The starting design is a nanobody that sits against a helix and a neighbouring strand of its target, a bacterial (2Fe-2S) ferredoxin domain-containing protein. All structures and binding effects described here are computed, not measured.

Starting design: EVQLVESGGGLVQPGRSLTLSCAASGFTVSSYNMGWYRQAPGKQRELVAAIRSTITIYADSVKGRFTISRDNAKNSIYLQMNSLRPEDTALYYCAAGAGLSPDPYWGQGTQVTVSS

Target: MNLEQLKQLKEKAQKQIALRESGKKYRVVVSMGTSGIAAGAREVMKTMLDELEKRGIESVEVAVTGEIGMVDAEPVVRVEEAGGEKTTYAKVNPEIARQIVVEHLEKGKKVESVAVGKAKEQE

A model of the two together, with the target as the first chain:
Amino acid sequence: MNLEQLKQLKEKAQKQIALRESGKKYRVVVSMGTSGIAAGAREVMKTMLDELEKRGIESVEVAVTGEIGMVDAEPVVRVEEAGGEKTTYAKVNPEIARQIVVEHLEKGKKVESVAVGKAKEQE
Amino acid sequence: EVQLVESGGGLVQPGRSLTLSCAASGFTVSSYNMGWYRQAPGKQRELVAAIRSTITIYADSVKGRFTISRDNAKNSIYLQMNSLRPEDTALYYCAAGAGLSPDPYWGQGTQVTVSS
């Protein structure tokens, strides 16, 4: 392991520690910049919040971001796990948002049909 | 009559803390998505934090530094702002319908200035 790889590992571990210290299993980040909102991010957020509340899920921290420069992929929902894995969902609509809550956030199973793979966004 | 009255803004040095308060009248805060937006000069108004039932929402830029809370008995919400940075300088607005409404109901705003 070279010095750059060790530095990256330390940075990743510190971010994972912060999520675990919040007491949450998941952190969900919705793109809510102007382009994301125009693509329907408010409706996506509303659906996710409604479903979390309906199911009594309290293990999820929700966050929003501004512009992310990926207009053709919006709305984007990123799910960050306390174990450090990140899953990015693109072109999310309200039905997909509900599936993310039910399958990923409640049952721990990715919605593979809309996932764009594991992102190393920290790099 | 529906009113949102913000208070607690001021001039503070970087690294210090402020608590913003928003007293609501004419409706019950627990029945709405309540929250805080901010607008810096020359920028668009952006969501900072919101609270709905037991779920809180934060802008990624304030992660770990700001905490929203609600006191139903006082019909009020609060924003605890720690580790303030110059970039947090803005007019902060209390809002009903935060994060979900295209047309939230706004208070008058309270100025926060972070400067040495």

Numbering is sequential along each chain, not by an antibody scheme. In the binder's CDR2, Arg52 forms salt bridges with target Asp50 and Glu53, while Ile55 and Ile57 cover target Leu49. Binder Tyr58 and framework Asp60 pair their backbones with the target strand at Val62 and Val64. From CDR3, Leu100 rests against target Met45, Lys46 and Leu49.

Every substitution is in the binder. Each mutant is built from and compared with the reference, the best design so far.

## Mutant 1

Q: If Thr56 to Pro and Ile57 to Leu were adopted, would they be worth keeping?

A: No, predicted binding declines. In the reference, Thr56 only grazes target Val62, while Ile57 lies against target Leu49 and Val62. The mutant cannot be placed reliably, so its contacts are unknown. Proline's rigidity or leucine's different branching may disturb the fit of CDR2.

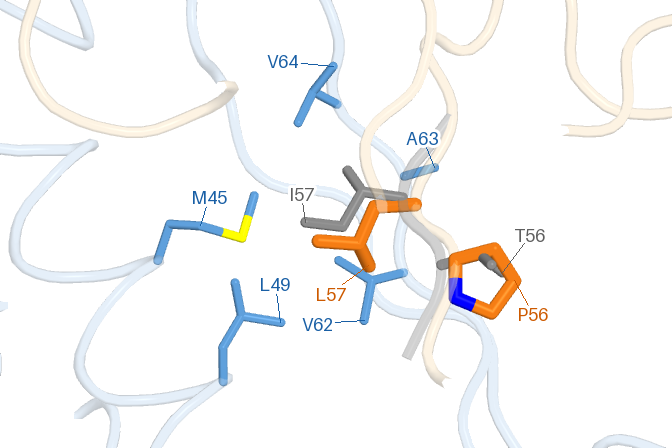
Ile57 to Leu and Thr56 to Pro are overlaid on the reference pose near target Leu49 and Val62, with old side chains gray, new ones orange and target residues blue. Dashes in these pictures mark polar contacts in a single prediction; the text goes by what most predictions agree on, which may be fewer bonds.

## Mutant 2

Q: Does the mutant with Ser53 to Gly, Thr54 to Ser and Leu100 to Phe lose affinity?

A: Yes, it is predicted to. Beforehand, Ser53 meets target Glu53, Thr54 skims target Glu58, and Leu100 lies along the target helix. No dependable pose emerges afterwards, so a looser CDR2 and an oversized ring at position 100 are only possible explanations.

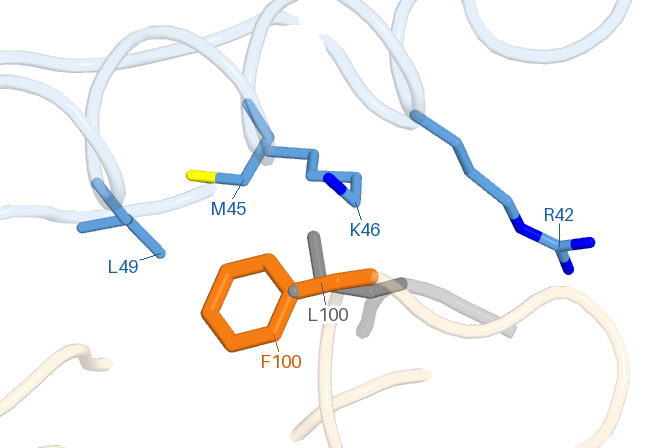
Leu100 to Phe is shown with target Arg42, Met45, Lys46 and Leu49.

## Mutant 3

Q: Is binding diminished by Thr56 to Val, Ile57 to Tyr and Ala59 to Gln?

A: Yes, modelled binding is diminished. In the reference, Thr56 and Ala59 lightly touch target Val62 and Val64 respectively, and Ile57 covers target Leu49 and Val62. The mutant's placement is uncertain, but larger, more polar side chains at 57 and 59 may suit this hydrophobic surface poorly.

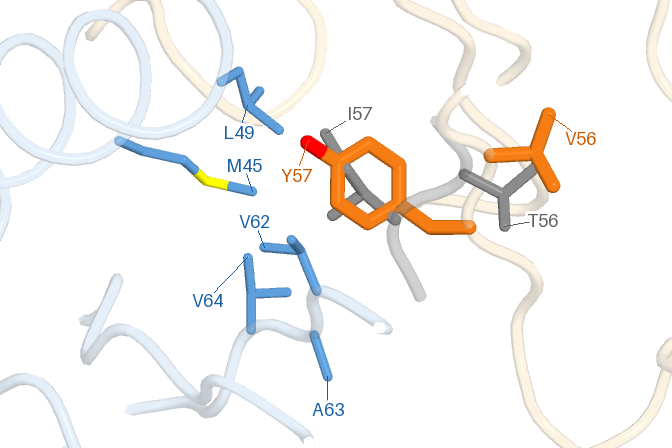
Ile57 to Tyr and Thr56 to Val appear beside target Leu49, Val62 and Val64.

## Mutant 4

Q: Are Thr56 to Lys, Gly99 to Ile and Pro102 to Glu likely to make the binder stickier?

A: Yes, it is predicted to be far stickier, and this mutant becomes the reference. Gly99 hardly reaches target Met32 and Arg42, whereas Ile99 nestles against the methionine and hydrogen-bonds to the arginine through its own backbone. Positions 56 and 102 still only brush the target, and binder Leu100 loses target Leu49. The new hydrophobic contact plausibly helps, although no substitution is tested alone.

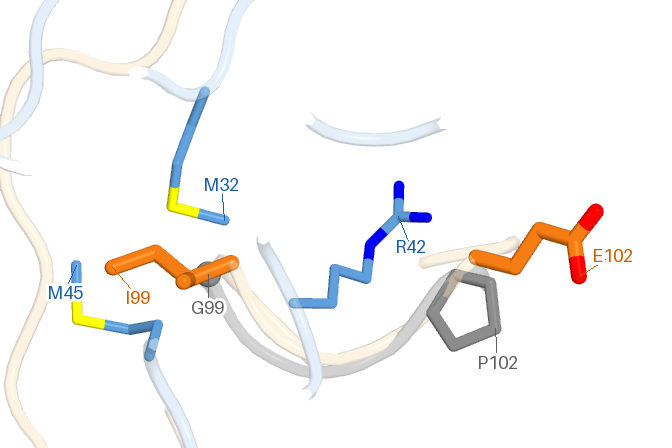
Gly99 to Ile and Pro102 to Glu are shown with target Met32, Arg42 and Met45.

## Mutant 5

Q: Would Arg52 to Leu, Tyr58 to Phe and Leu100 to Pro be worth keeping for binding?

A: No, computed binding falls sharply. No reliable pose shows what becomes of Tyr58's strand pairing or Leu100's contacts with target Met45 and Lys46. Leucine cannot replace Arg52's salt bridges to target Asp50 and Glu53, and proline may distort CDR3, so either could contribute.

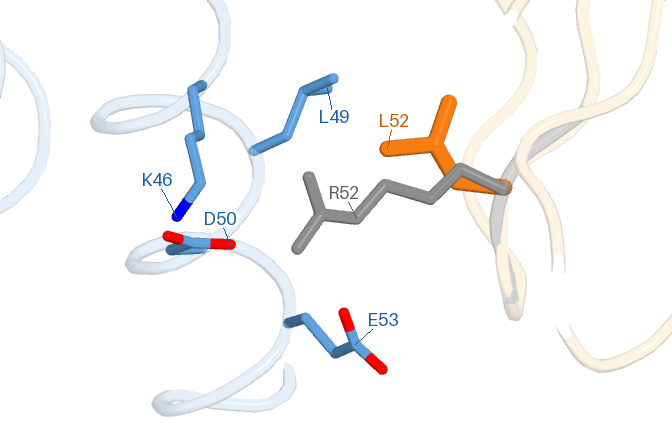
Arg52 to Leu is overlaid on the reference pose near target Leu49, Asp50 and Glu53.

## Mutant 6

Q: Does the binder lose affinity with Tyr32 to Lys and Asn33 to Val?

A: No, it gains predicted affinity, and both substitutions join the reference. Neither CDR1 position touches the target steadily, before or after. Elsewhere, binder Lys63 moves away from target Arg27, separating two positive charges, but the contacts do not clearly explain the gain. An indirect effect on loop shape is possible.

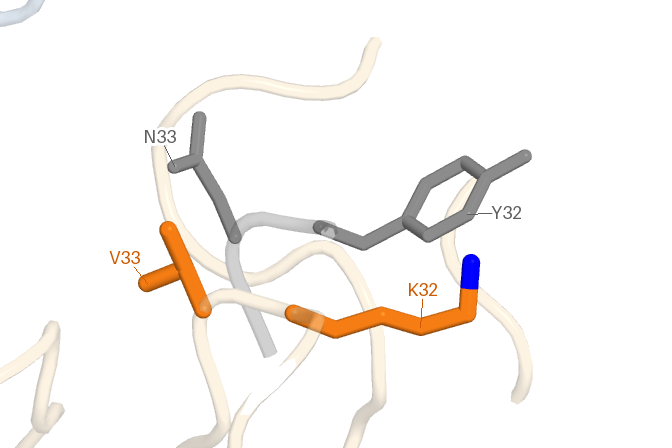
Tyr32 to Lys and Asn33 to Val are shown with no target residue close enough to draw.

## Mutant 7

Q: Is binding diminished with Val33 to Asp, Ser101 to Asp and Glu102 to Pro?

A: Yes, it is predicted to weaken. Position 33 still lacks steady target contact, 101 still grazes target Arg42, and Pro102 sits more closely against that arginine. Binder Ile57 gains target Ala63, while binder Arg52 loses target Leu49. These mixed changes identify no single cause.

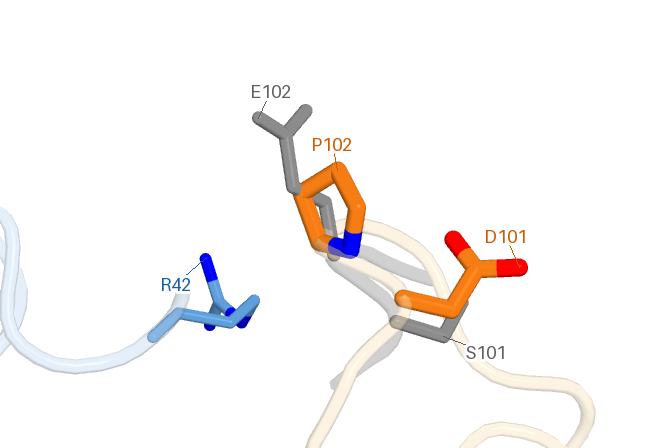
Glu102 to Pro and Ser101 to Asp appear beside target Arg42.

## Mutant 8

Q: Are Ser31 to Thr, Thr54 to Ser and Gly97 to Asp likely to make the binder stickier?

A: No, predicted binding is about the same, and the reference stays. None of these positions holds a steady target contact in either design, which may explain their tolerance.

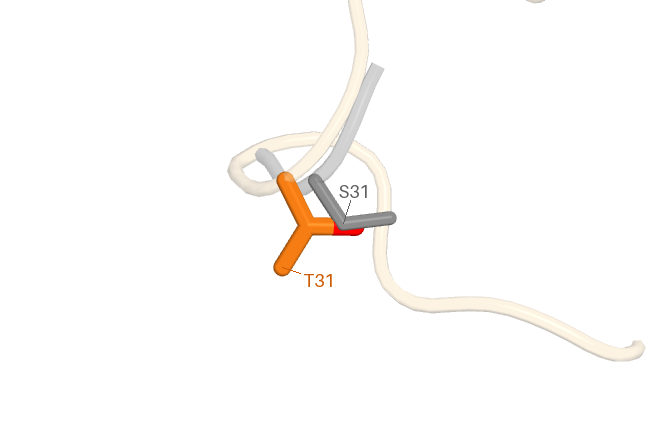
Ser31 to Thr is shown with no target residue close enough to draw.

## Mutant 9

Q: If Arg52 to Gln, Ile99 to Leu and Glu102 to Thr were adopted, would they be worth keeping?

A: No, modelled binding declines. Gln52 keeps the contact with target Leu49 but loses the salt bridges to target Asp50 and Glu53. Leu99 retains target Met32 and adds Met45, but drops the backbone hydrogen bond to target Arg42, which position 102 still only skims. Lost charge pairing is a plausible cause, consistent with mutant 5, though it is not isolated.

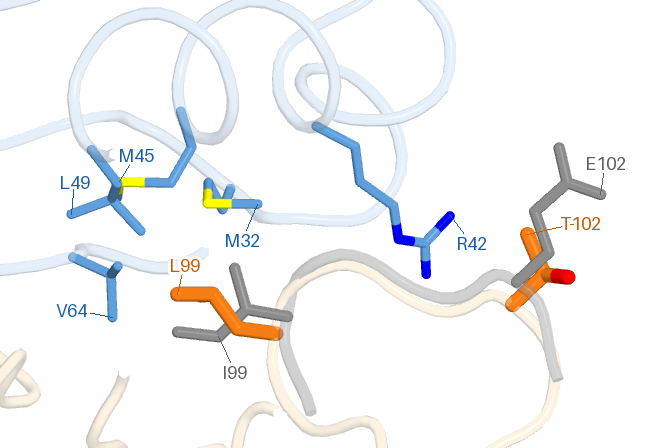
Ile99 to Leu and Glu102 to Thr are shown with target Met32, Arg42 and Met45.

## Mutant 10

Q: Does the mutant with Ile55 to Phe and Lys56 to Ala lose affinity?

A: Yes, computed affinity drops. Ile55 fits against target Leu49, Leu52 and Val62, whereas Phe55 keeps the leucines but trades Val62 for Glu53. Position 56 remains marginal. The flat ring may fit this hydrophobic patch less well, although removing the lysine could also matter.

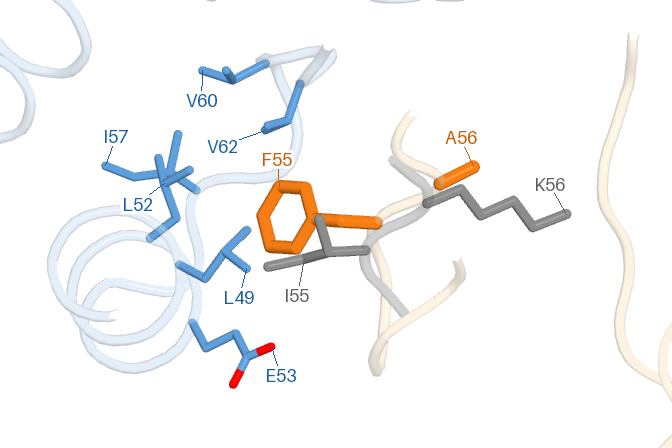
Ile55 to Phe and Lys56 to Ala appear with target Leu49, Leu52, Glu53 and Val62.

## Mutant 11

Q: Is binding diminished by Ser101 to Glu and Glu102 to Asp?

A: No, predicted binding holds level, and the reference stays. Both positions originally graze target Arg42. Glu101 still does, while Asp102 forms a salt bridge with it. Binder Lys63 also returns beside target Arg27. The bridge brings no evident net benefit, perhaps because water competes for these charges.

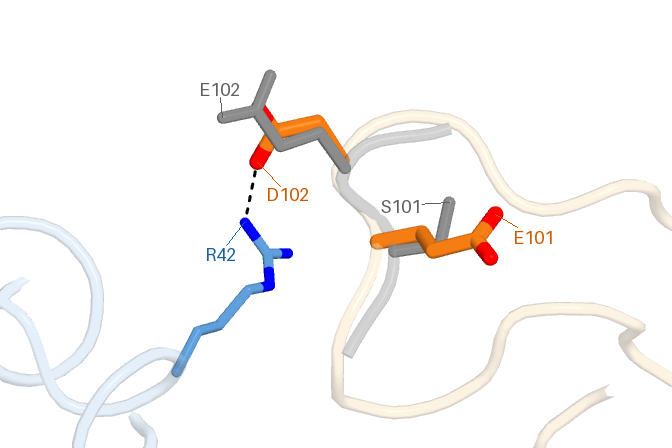
Glu102 to Asp and Ser101 to Glu are shown beside target Arg42.

## Mutant 12

Q: Are Leu100 to Ile and Glu102 to Asp likely to make the binder stickier?

A: No, it is expected to be less sticky. Asp102 again bridges to target Arg42, while Ile100 keeps target Lys46 but loses Met45. Since mutant 11 tolerates Asp102, suspicion falls on the shape of isoleucine at position 100.

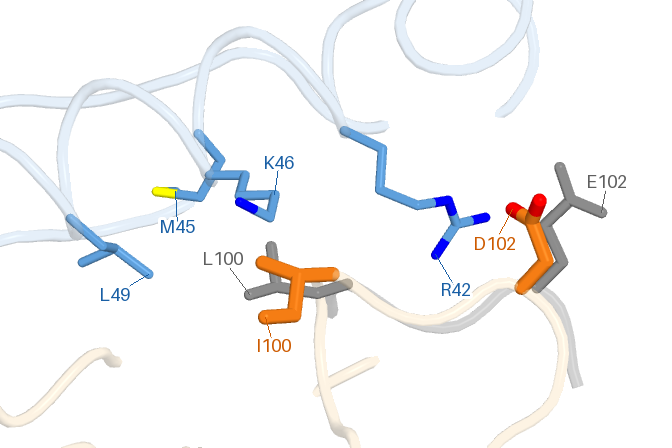
Leu100 to Ile and Glu102 to Asp appear with target Arg42, Met45 and Lys46.

## Mutant 13

Q: Would Lys56 to Pro and Ser101 to Leu be worth keeping for binding?

A: Not especially; computed binding barely changes, and neither is kept. Before and after, position 56 only brushes target Val62, and 101 target Arg42. Binder Leu100 loses target Met45 here, so that loss alone probably cannot explain mutant 12. Tolerance of Pro56 also points toward Leu57 in mutant 1, though the reference differs.

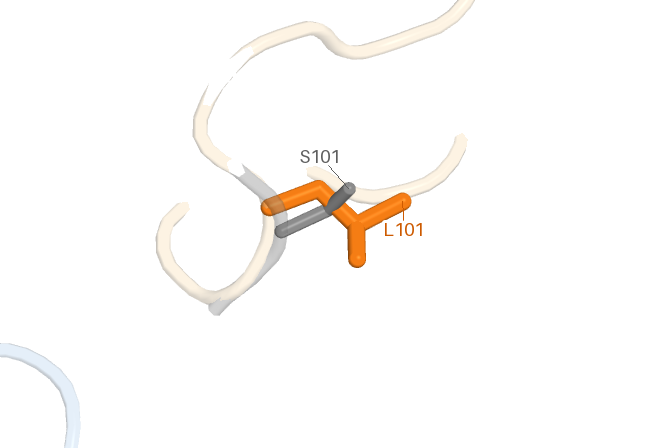
Ser101 to Leu is shown with no target residue close enough to draw.

## Mutant 14

Q: Does the binder lose affinity with Thr54 to Ser, Ser101 to Asp and Glu102 to Pro?

A: No, predicted affinity is roughly preserved, and the reference stays. Position 54 remains without steady contact, 101 and 102 still skim target Arg42, and binder Asp60 gains a salt bridge to target Arg78. Mutant 7 shares both CDR3 substitutions, which suggests that Val33 to Asp is its liability.

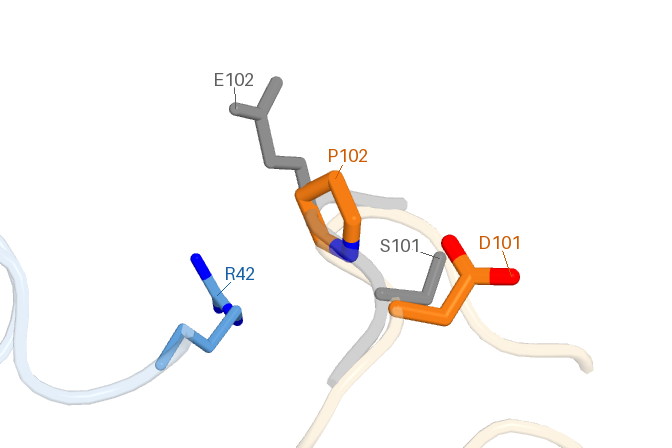
Ser101 to Asp and Glu102 to Pro are shown beside target Arg42.

## Mutant 15

Q: Is binding diminished with Ser53 to Gly, Tyr58 to Pro and Leu100 to Val?

A: No, modelled binding is about equal, and the reference stays. Gly53 gives up serine's hydrogen bond to target Glu53, and Pro58 loses the backbone pairing with target Val62 and Val64. Binder Asp60 and Ile99 also lose backbone hydrogen bonds. However, Val100 retains target Met45 and Lys46, and binder Ile57 and Ile99 gain target Ala63 and Val64 respectively. The added hydrophobic contact may compensate.

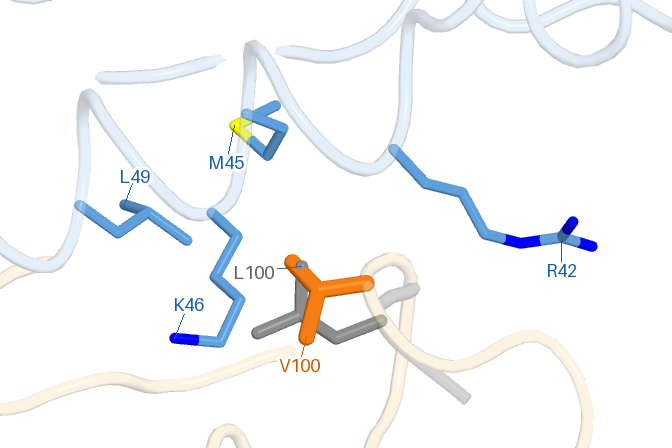
Leu100 to Val appears with target Arg42, Met45, Lys46 and Leu49.

## Mutant 16

Q: Are Ile57 to Leu and Ala59 to Tyr likely to make the binder stickier?

A: No, it is predicted to be far less sticky. Leu57 keeps target Leu49 and Val62 and adds Met45. Where Ala59 merely grazes target Val64, Tyr59 lies against Val64 and Thr65 and hydrogen-bonds to the backbone of target Gly66. These added contacts do not explain the decline, although mutants 1 and 3 also suggest that this stretch is sensitive to shape.

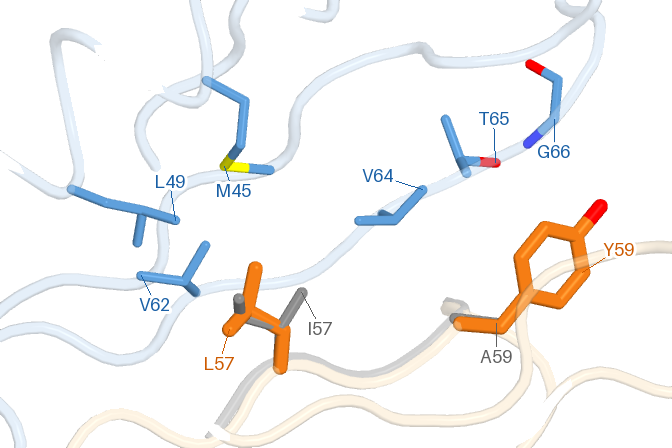
Ile57 to Leu and Ala59 to Tyr are shown with target Met45, Leu49, Val62, Val64, Thr65 and Gly66.

## Mutant 17

Q: If Leu100 to Met, Ser101 to Asp and Glu102 to Gly were adopted, would they be worth keeping?

A: No, predicted binding declines. Met100 keeps target Lys46 but exchanges Met45 for Leu49, while positions 101 and 102 remain at the fringe of target Arg42. Mutant 14 tolerates Asp101, so methionine's fit or glycine's flexibility seems the likelier cause.

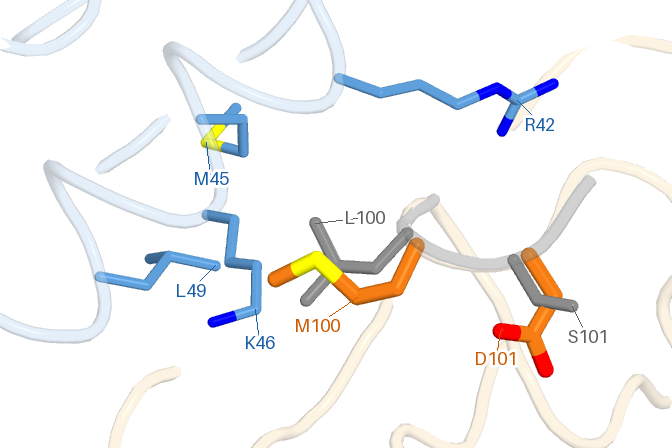
Leu100 to Met and Ser101 to Asp appear with target Arg42, Met45, Lys46 and Leu49.

## Mutant 18

Q: Does the mutant with Val33 to Ser and Gly97 to Asn lose affinity?

A: Yes, computed affinity is lower. Neither position contacts the target steadily in either design, yet binder Ile99 loses target Met32. Because mutant 8 tolerates a change at 97, one reading is that Val33 helps hold CDR3 in place.

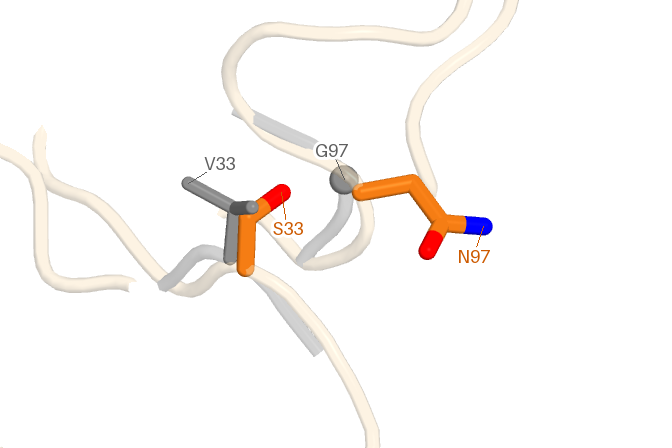
Val33 to Ser and Gly97 to Asn are shown with no target residue close enough to draw.

## The final design and what the target wants

The best design is mutant 6, which carries Tyr32 to Lys, Asn33 to Val, Thr56 to Lys, Gly99 to Ile and Pro102 to Glu. It is predicted to bind far better than the start, and its interface is modelled with moderate confidence.

Final design: EVQLVESGGGLVQPGRSLTLSCAASGFTVSSKVMGWYRQAPGKQRELVAAIRSTIKIYADSVKGRFTISRDNAKNSIYLQMNSLRPEDTALYYCAAGAILSEDPYWGQGTQVTVSS

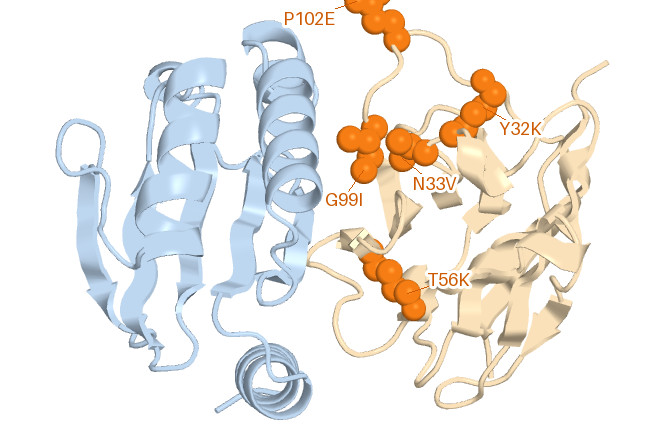
The whole final complex shows the target in pale blue and the binder in pale orange, with side chains that differ from the start as orange spheres.

The predictions favor an aliphatic centre bordered by complementary charges. Binder Ile55 and Ile57 cover the target patch around Leu49 and Val62, Ile99 reaches target Met32, and Leu100 meets target Met45 and Lys46, where valine also appears acceptable. Binder Arg52 supplies a positive charge for target Asp50 and Glu53. Away from the interface, valine seems preferable to a polar residue at binder position 33.

The framework contributes too, although no mutant tests it. Binder Leu47 lies against target Val64, and salt bridges join binder Asp60 to target Lys15 and Arg27, binder Lys63 to target Glu61, and binder Arg85 to target Glu11. Backbone pairing through binder Tyr58 and Asp60 is present but may be replaceable, and binder positions 31, 54, 56, 101 and 102 allow some variety.

Because substitutions always come in groups, these preferences are inferences. The predictions argue against removing the charge at binder position 52, placing aromatic rings at 55, 57, 59 or 100, using leucine at 57, or using isoleucine, methionine or proline at 100. They favor preserving the fit of the hydrophobic centre over simply adding contacts.